Q: The target is the polymer-forming cytoskeletal protein from Rhizobium.

Target sequence: MDDLNANIDGSIVLDRDVRFFGSVAGTLTVPAGRRFELHGSVGKDLIVEKGAAAIVAGIVHGTLINKGGDVLLTGVAERLEDRDPARPTRREAVS

Starting minibinder: DPTLDFLARLVRRAEREGDEQYRLRIPRTYFRHSREFGPFDPESAARFEALLREVAGRFAERRAQ

Predicted starting complex, target first:
């Protein structure tokens, strides 16, 4: 898994497994078969495809869209959309 | 500071909607971000931390009643 600290002006679809400490102005997509850790920020949406895995420890300014991947949310997102009810985004329990 | 504006909006919404799951994650994200990327503007940070304390106090009042 590659550590990446870059500021990306626009949207990106990952082509490798990434631990991201930078910023994306637009939307970031995690395709099937990819693993992703967000420690930085996504300016719009974070899209996790079915068959992808993500740990979201940073900030999603738009919607975290989970299409059926293995997603753990320990950071924050403006909105959360689980598109596959069989594989909801897991969240840290409060109590 | 656009990050703090975003987080403040989330805190206010979480309190308004009774979303206690964000009660822990928002402060942790704030402090983690400050540690990872350097401190926020001091005046903005003080305002945001005051908001966190105010919201925490209101939750404590409701539990006591």
């Amino acid at each position: 898994m590659d550590d990446l600290n870059a500021n990306i002006d626009g949207s990106i679809v990952l082509d490798r497994d990434v631990r991201f400490f930078g910023s994306v102005a637009g939307t970031l997509t995690v395709p099937a078969g990819r693993r992703f850790e967000l420690h930085g920020s996504v300016g719009k949406d974070l899209i996790v495809e079915k068959g992808a895995a993500a740990i979201v420890a940073g900030i999603v300014h738009g919607t975290l869209i989970n299409k059926g991947g293995d997603v753990l949310l320990t950071g924050v997102a403006e909105r959360l959309e689980d598109r596959d009810p069989a594989r909801p985004t897991r969240r840290e329990a409060v109590s | 500071d656009p990050t703090l504006d975003f987080l403040a909006r989330l805190v206010r919404r979480a309190e308004r909607e009774g979303d206690e799951q964000y009660r822990l994650r928002i402060p942790r994200t704030y402090f983690r971000h400050s540690r990872e990327f350097g401190p926020f503007d001091p005046e903005s940070a003080a305002r945001f931390e005051a908001l966190l304390r105010e919201v925490a106090g209101r939750f404590a009042e409701r539990r006591a009643q």

A: All structures and binding effects discussed here, however plausible, are predicted rather than measured.

Q: What does T29V+F37E do? In the binder's second helix, T29 rests on target I59 and V76, and F37 on target F21 and G40.

A: Predicted affinity hardly moves, so the starting sequence remains the working design. V29, similar in shape to threonine, keeps both partners and adds target G75. E37 only grazes target F21 and H39, while binder D19 gains a salt bridge to target R91. Gains and losses may cancel.

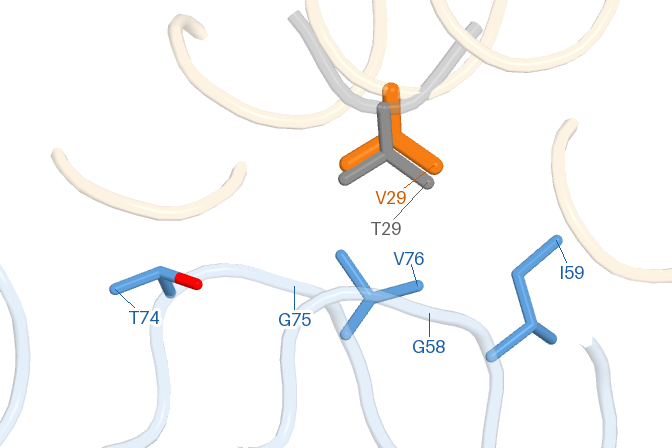
T29V, with the old side chain gray, the new one orange, and target residues including I59 and V76 blue. Here and below, any dashes link polar atoms that lie close in one sampled model; some don't hold up in repeat predictions, and the text doesn't count them.

Q: And I26Y+T29F? Binder I26, a helical turn from T29, just brushes target V76.

A: This scores level with the working design and is set aside. Both rings lie against target V76, and F29 also meets I59 and G75. Binder R28 and R32 lose their original hydrogen bonds, perhaps offsetting the added packing.

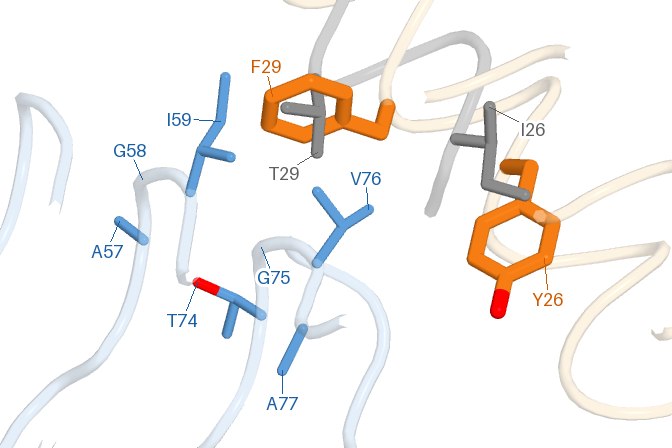
I26Y+T29F beside target I59, G75 and V76.

Q: What about R23M+R32T? Binder R23 has no steady partner, while R32 hydrogen-bonds to target H39 and the A57 backbone.

A: Predicted affinity falls, and the binder cannot be placed reliably. Threonine is probably too short for arginine's bonds, though R23M may contribute too.

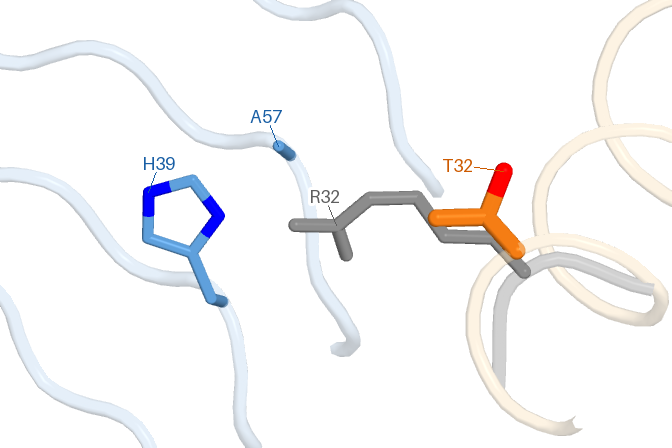
R32T with target H39 and A57.

Q: How does R13Y+E20W fare? First-helix R13 has a salt bridge and a backbone hydrogen bond with target E78, and binder E20 has no stable contact.

A: It scores far below the working design, with no dependable binding geometry. Losing the charge pair or adding bulky rings could be responsible, but the substitutions cannot be separated.

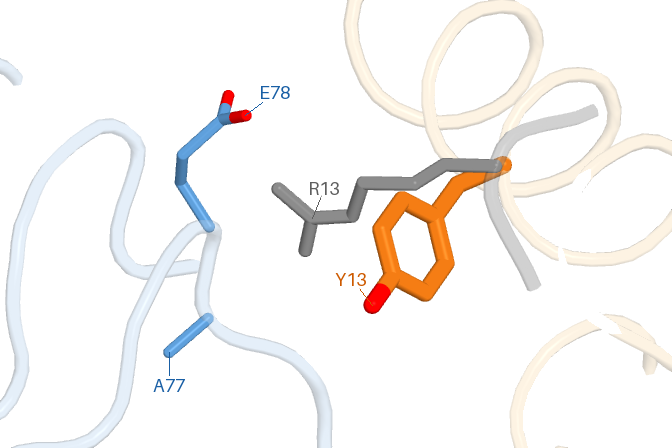
R13Y laid onto the earlier design's pose, near target A77 and E78.

Q: What happens with H33Y alone? Second-helix H33 leans on target I59.

A: Predicted affinity rises, and this becomes the working design. Y33 keeps target I59 and also covers G40. Glycine leaves its backbone accessible, which probably suits the larger flat ring.

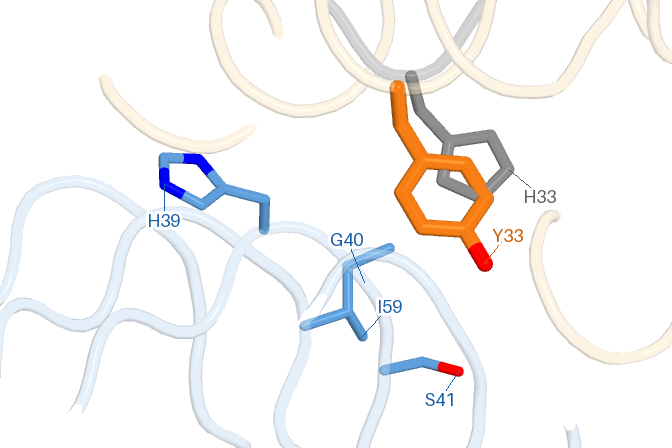
H33Y among target H39, G40, S41 and I59.

Q: From there, what of L10N+T29V? First-helix L10 now touches target E78, and binder T29 still meets target I59 and V76.

A: A much weaker binder is expected, and its placement is uncertain. Since T29V appeared earlier without net harm, suspicion falls on polar asparagine replacing leucine, which may support both interface and fold.

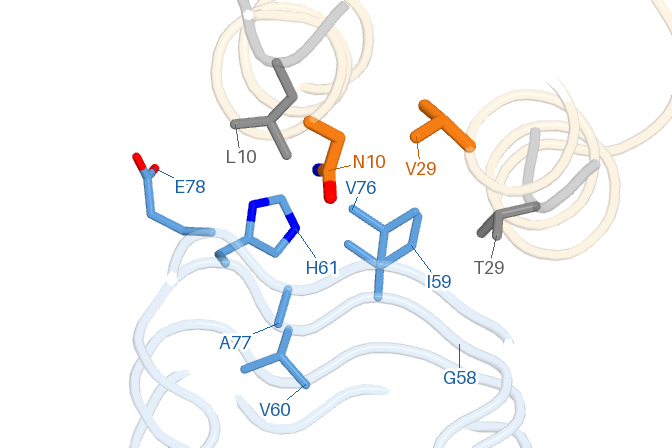
L10N+T29V laid onto the earlier design's pose, with target I59, V76 and E78.

Q: And E36D? Binder E36, late in the second helix, skims target F21.

A: Predicted affinity is about the same, and E36 stays. The shorter aspartate has no steady contact, suggesting that the light touch matters little.

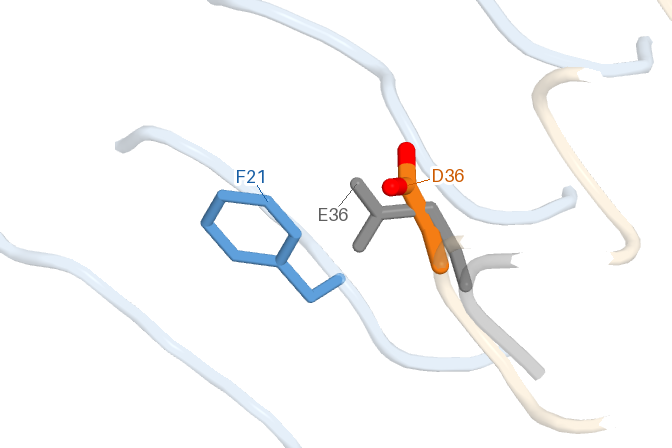
E36D next to target F21.

Q: What does I26V do, given that binder I26 now sits against target V76?

A: It roughly ties with the working design and is not adopted. V26 scarcely reaches target V76, but binder L10 and R25 now contact it, possibly compensating.

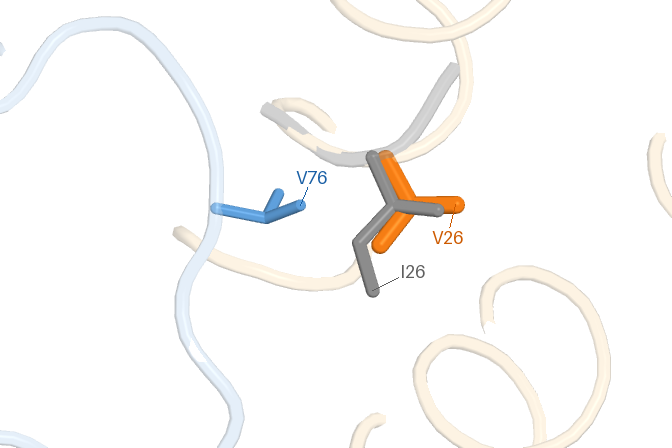
I26V beside target V76.

Q: How about L10I+T29H+E36F? On the target, the old leucine touches E78, the threonine I59 and V76, and the glutamate, faintly, F21.

A: Predicted affinity falls sharply. I10 adds target V76 and F36 settles on F21, but H29 loses I59, and binder R28 and R32 lose their bonds to the target backbone. Histidine may fit this nonpolar patch poorly, though its effect is not isolated.

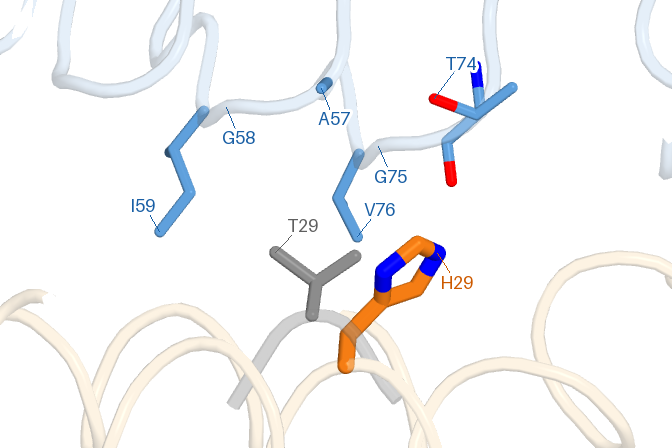
T29H with target I59, V76 and neighbors.

Q: What follows from F6N+Y33I? First-helix F6 lies against target I59, H61 and E78, and binder Y33 covers target G40 and I59.

A: The design scores far below the working one and yields no trustworthy pose. Removing both rings around target I59 plausibly strips away important packing.

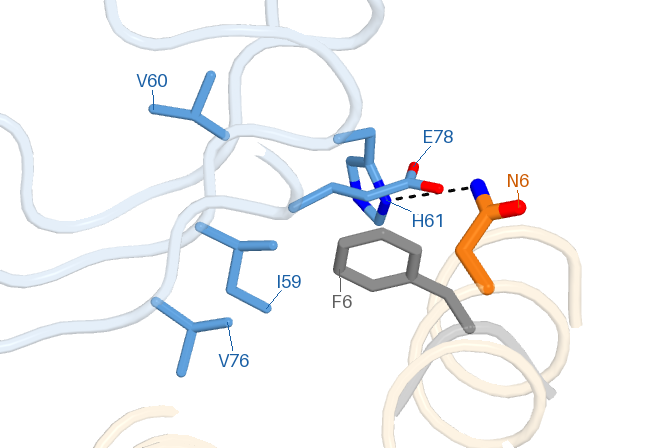
F6N near target I59, H61 and E78.

Q: And I26L+T29L+R32F? Binder I26 and T29 share target V76, T29 also meets target I59, and R32 bonds to the target's A57 backbone.

A: This is expected to be a far weaker binder. L26 only grazes target V76, L29 trades its partners for G75, and F32 finds no steady contact. Phenylalanine cannot supply arginine's hydrogen bond, which may compound the lost packing.

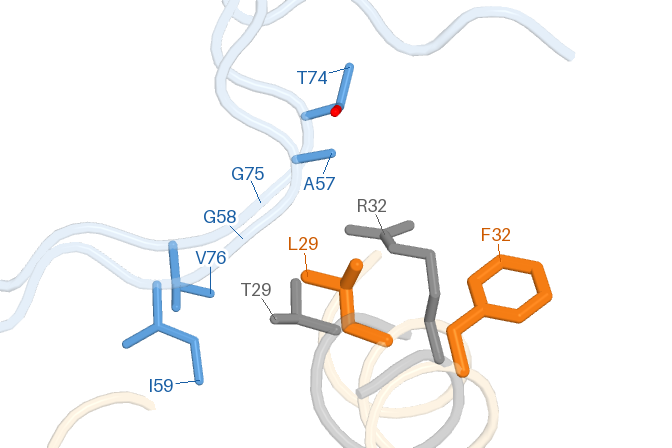
T29L+R32F with target A57, I59, G75 and V76.

Q: What about R13N+Q21D? Binder R13 pairs with target E78, and Q21, early in the second helix, rests on target R91.

A: There is little change in predicted affinity, so the working design stands. N13 lets go of target E78, while D21 forms a salt bridge with R91. One charge pair may replace the other, or R13 may simply be dispensable.

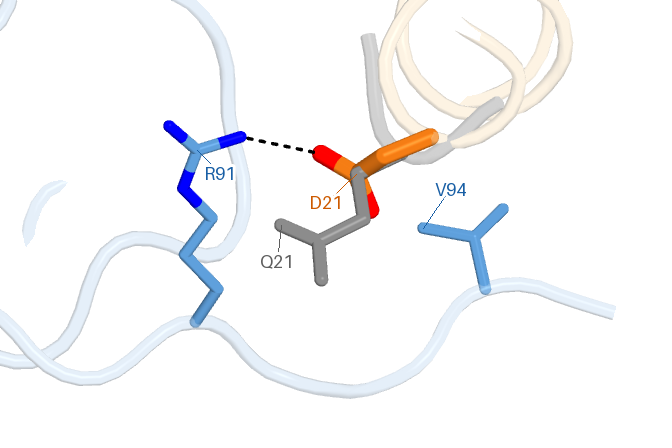
Q21D with target R91 and V94.

Q: How does L10F+R28N+E36V do? Binder L10 touches target E78, R28 bonds to the target's T74 backbone and pairs with its E92, and E36 brushes target F21.

A: It scores far below the working design. F10 spreads over target V76, A77 and E78, and V36 meets F21, but N28 loses both partners and binder Y22 loses its bond to target A77. Extra nonpolar contact apparently cannot make up for those polar links.

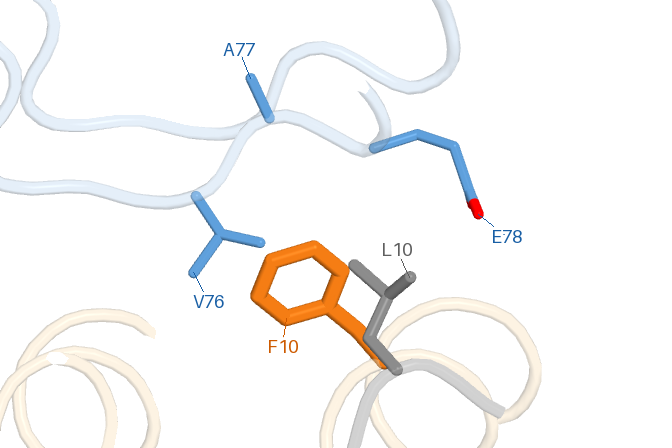
L10F beside target V76, A77 and E78.

Q: What of R23F+I26V+Y33F, all in the second helix? R23 has no stable partner, I26 meets target V76, and Y33 covers target G40 and I59.

A: Predicted affinity rises greatly, and all three enter the working design. F33 keeps its partners and adds target G58, V26 barely reaches V76, and F23 makes no steady target contact. A ring without the hydroxyl may fit the glycine-rich patch better. I26V alone was neutral, but F23 could help in ways the contacts do not show.

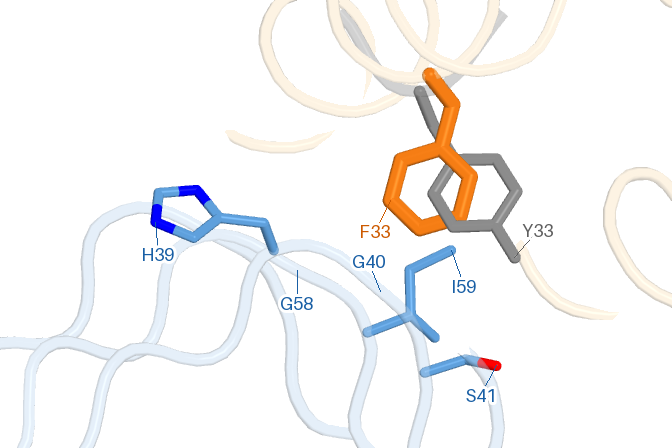
Y33F among target G40, G58 and I59.

Q: And L10F+R13G+F33Y? Binder L10 now touches target V76 and E78, R13 bonds to the target's E78 backbone, and F33 covers target G40, G58 and I59.

A: A far weaker binder is expected, with no reliable placement. Glycine may loosen the first helix, F10 may crowd it, and the hydroxyl returns at position 33. Any of these could contribute.

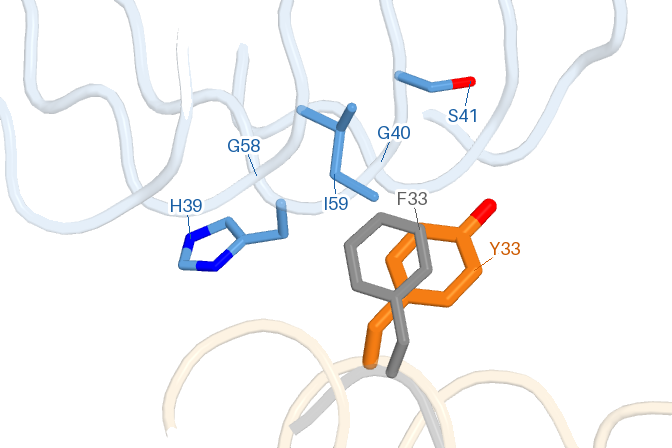
F33Y with target G40, G58 and I59.

Q: What does F37N+D41P+A56S do? Binder F37 rests on target F21 and G40, while the binder's loop residue D41 and third-helix A56 have no steady target contact.

A: It scores about even with the working design and is not kept. N37 hydrogen-bonds to the backbone of target G22 and H39, seemingly a fair exchange for the ring's packing. P41 and S56 remain off the interface.

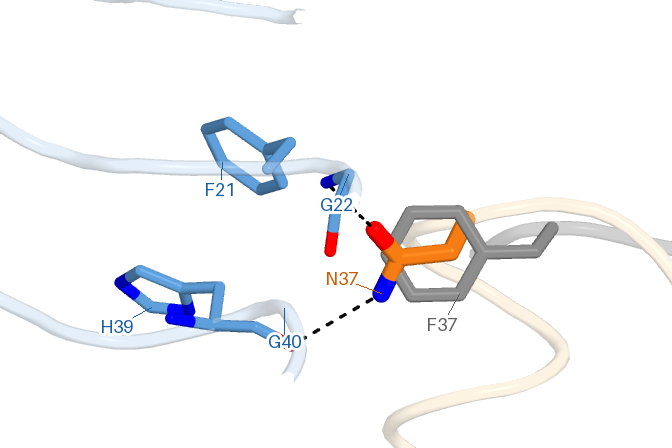
F37N near target F21, G22, H39 and G40.

Q: How about R28G+F37G? Binder R28 has a salt bridge to target E92, and F37 still lies on target F21 and G40.

A: Predicted affinity falls steeply. Neither glycine holds a target contact, and binder R25 loses its bond to target G75. The glycines probably also destabilize the second helix.

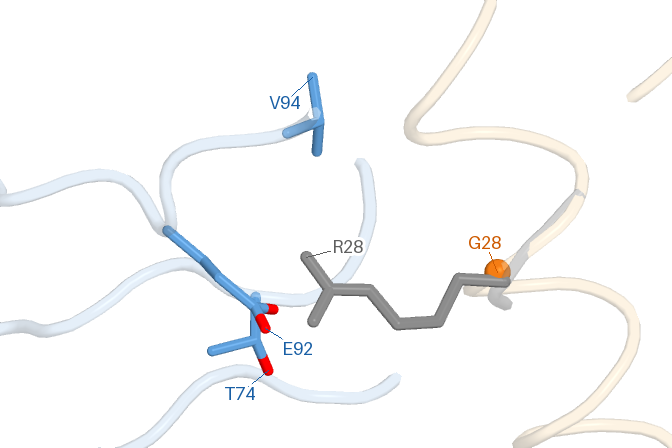
R28G with target T74, E92 and V94.

Q: And Y22F+F37N? Binder Y22 hydrogen-bonds to the target's A77 backbone, and F37 contacts target F21 and G40.

A: This scores above the working design and replaces it. F22 gives up the bond and only skims target A77, while N37 again bonds to the backbone of target G22 and H39. F37N appeared earlier in a neutral combination, so Y22F may matter, but the contacts do not clearly explain the gain.

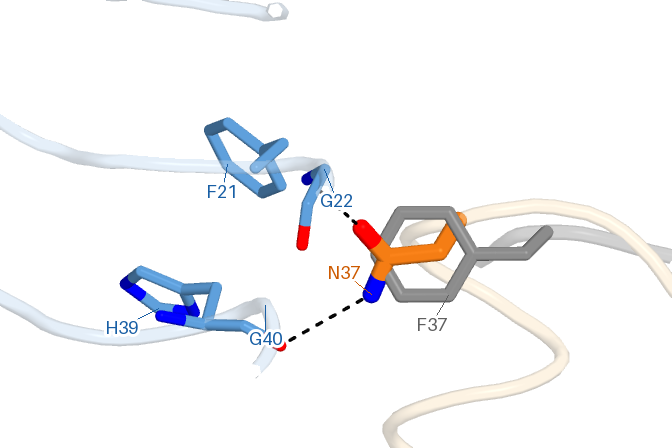
F37N alongside target F21, G22, H39 and G40.

Q: Which design is best overall?

A: The one carrying Y22F+R23F+I26V+H33F+F37N. It has a confidently modelled interface and is expected to be a much stronger binder than the start.

Final sequence: DPTLDFLARLVRRAEREGDEQFFLRVPRTYFRFSRENGPFDPESAARFEALLREVAGRFAERRAQ

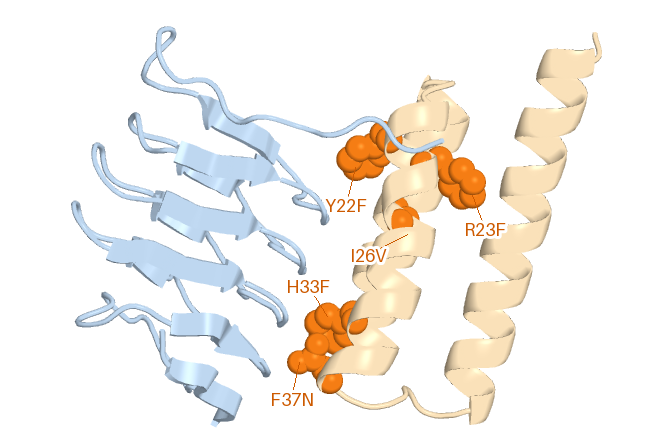
The final complex, with the target pale blue, the binder pale orange, and side chains that differ from the start as orange spheres.

Q: What does this target want from a binder?

A: The predictions favor nonpolar cover for target I59, V76 and the nearby glycines. On the binder, that means a ring at 6, leucine at 10, and an aromatic at 33, where tyrosine beats histidine and phenylalanine features in the best design. Position 29 appears to need contact with both target I59 and V76, which threonine, valine and phenylalanine can provide.

Around that center, they favor hydrogen bonds to the target backbone: binder R25, R28 and R32 reach target L73 through G75 and A57, and binder N37 reaches target G22 and H39, although phenylalanine also serves at 37.

They disfavor designs with asparagine at 6 or 10, glycine in the contacting helices, or replacements for R28 or R32, even where nonpolar contact grows elsewhere. Those warnings come from combined substitutions, so each position's share remains an inference.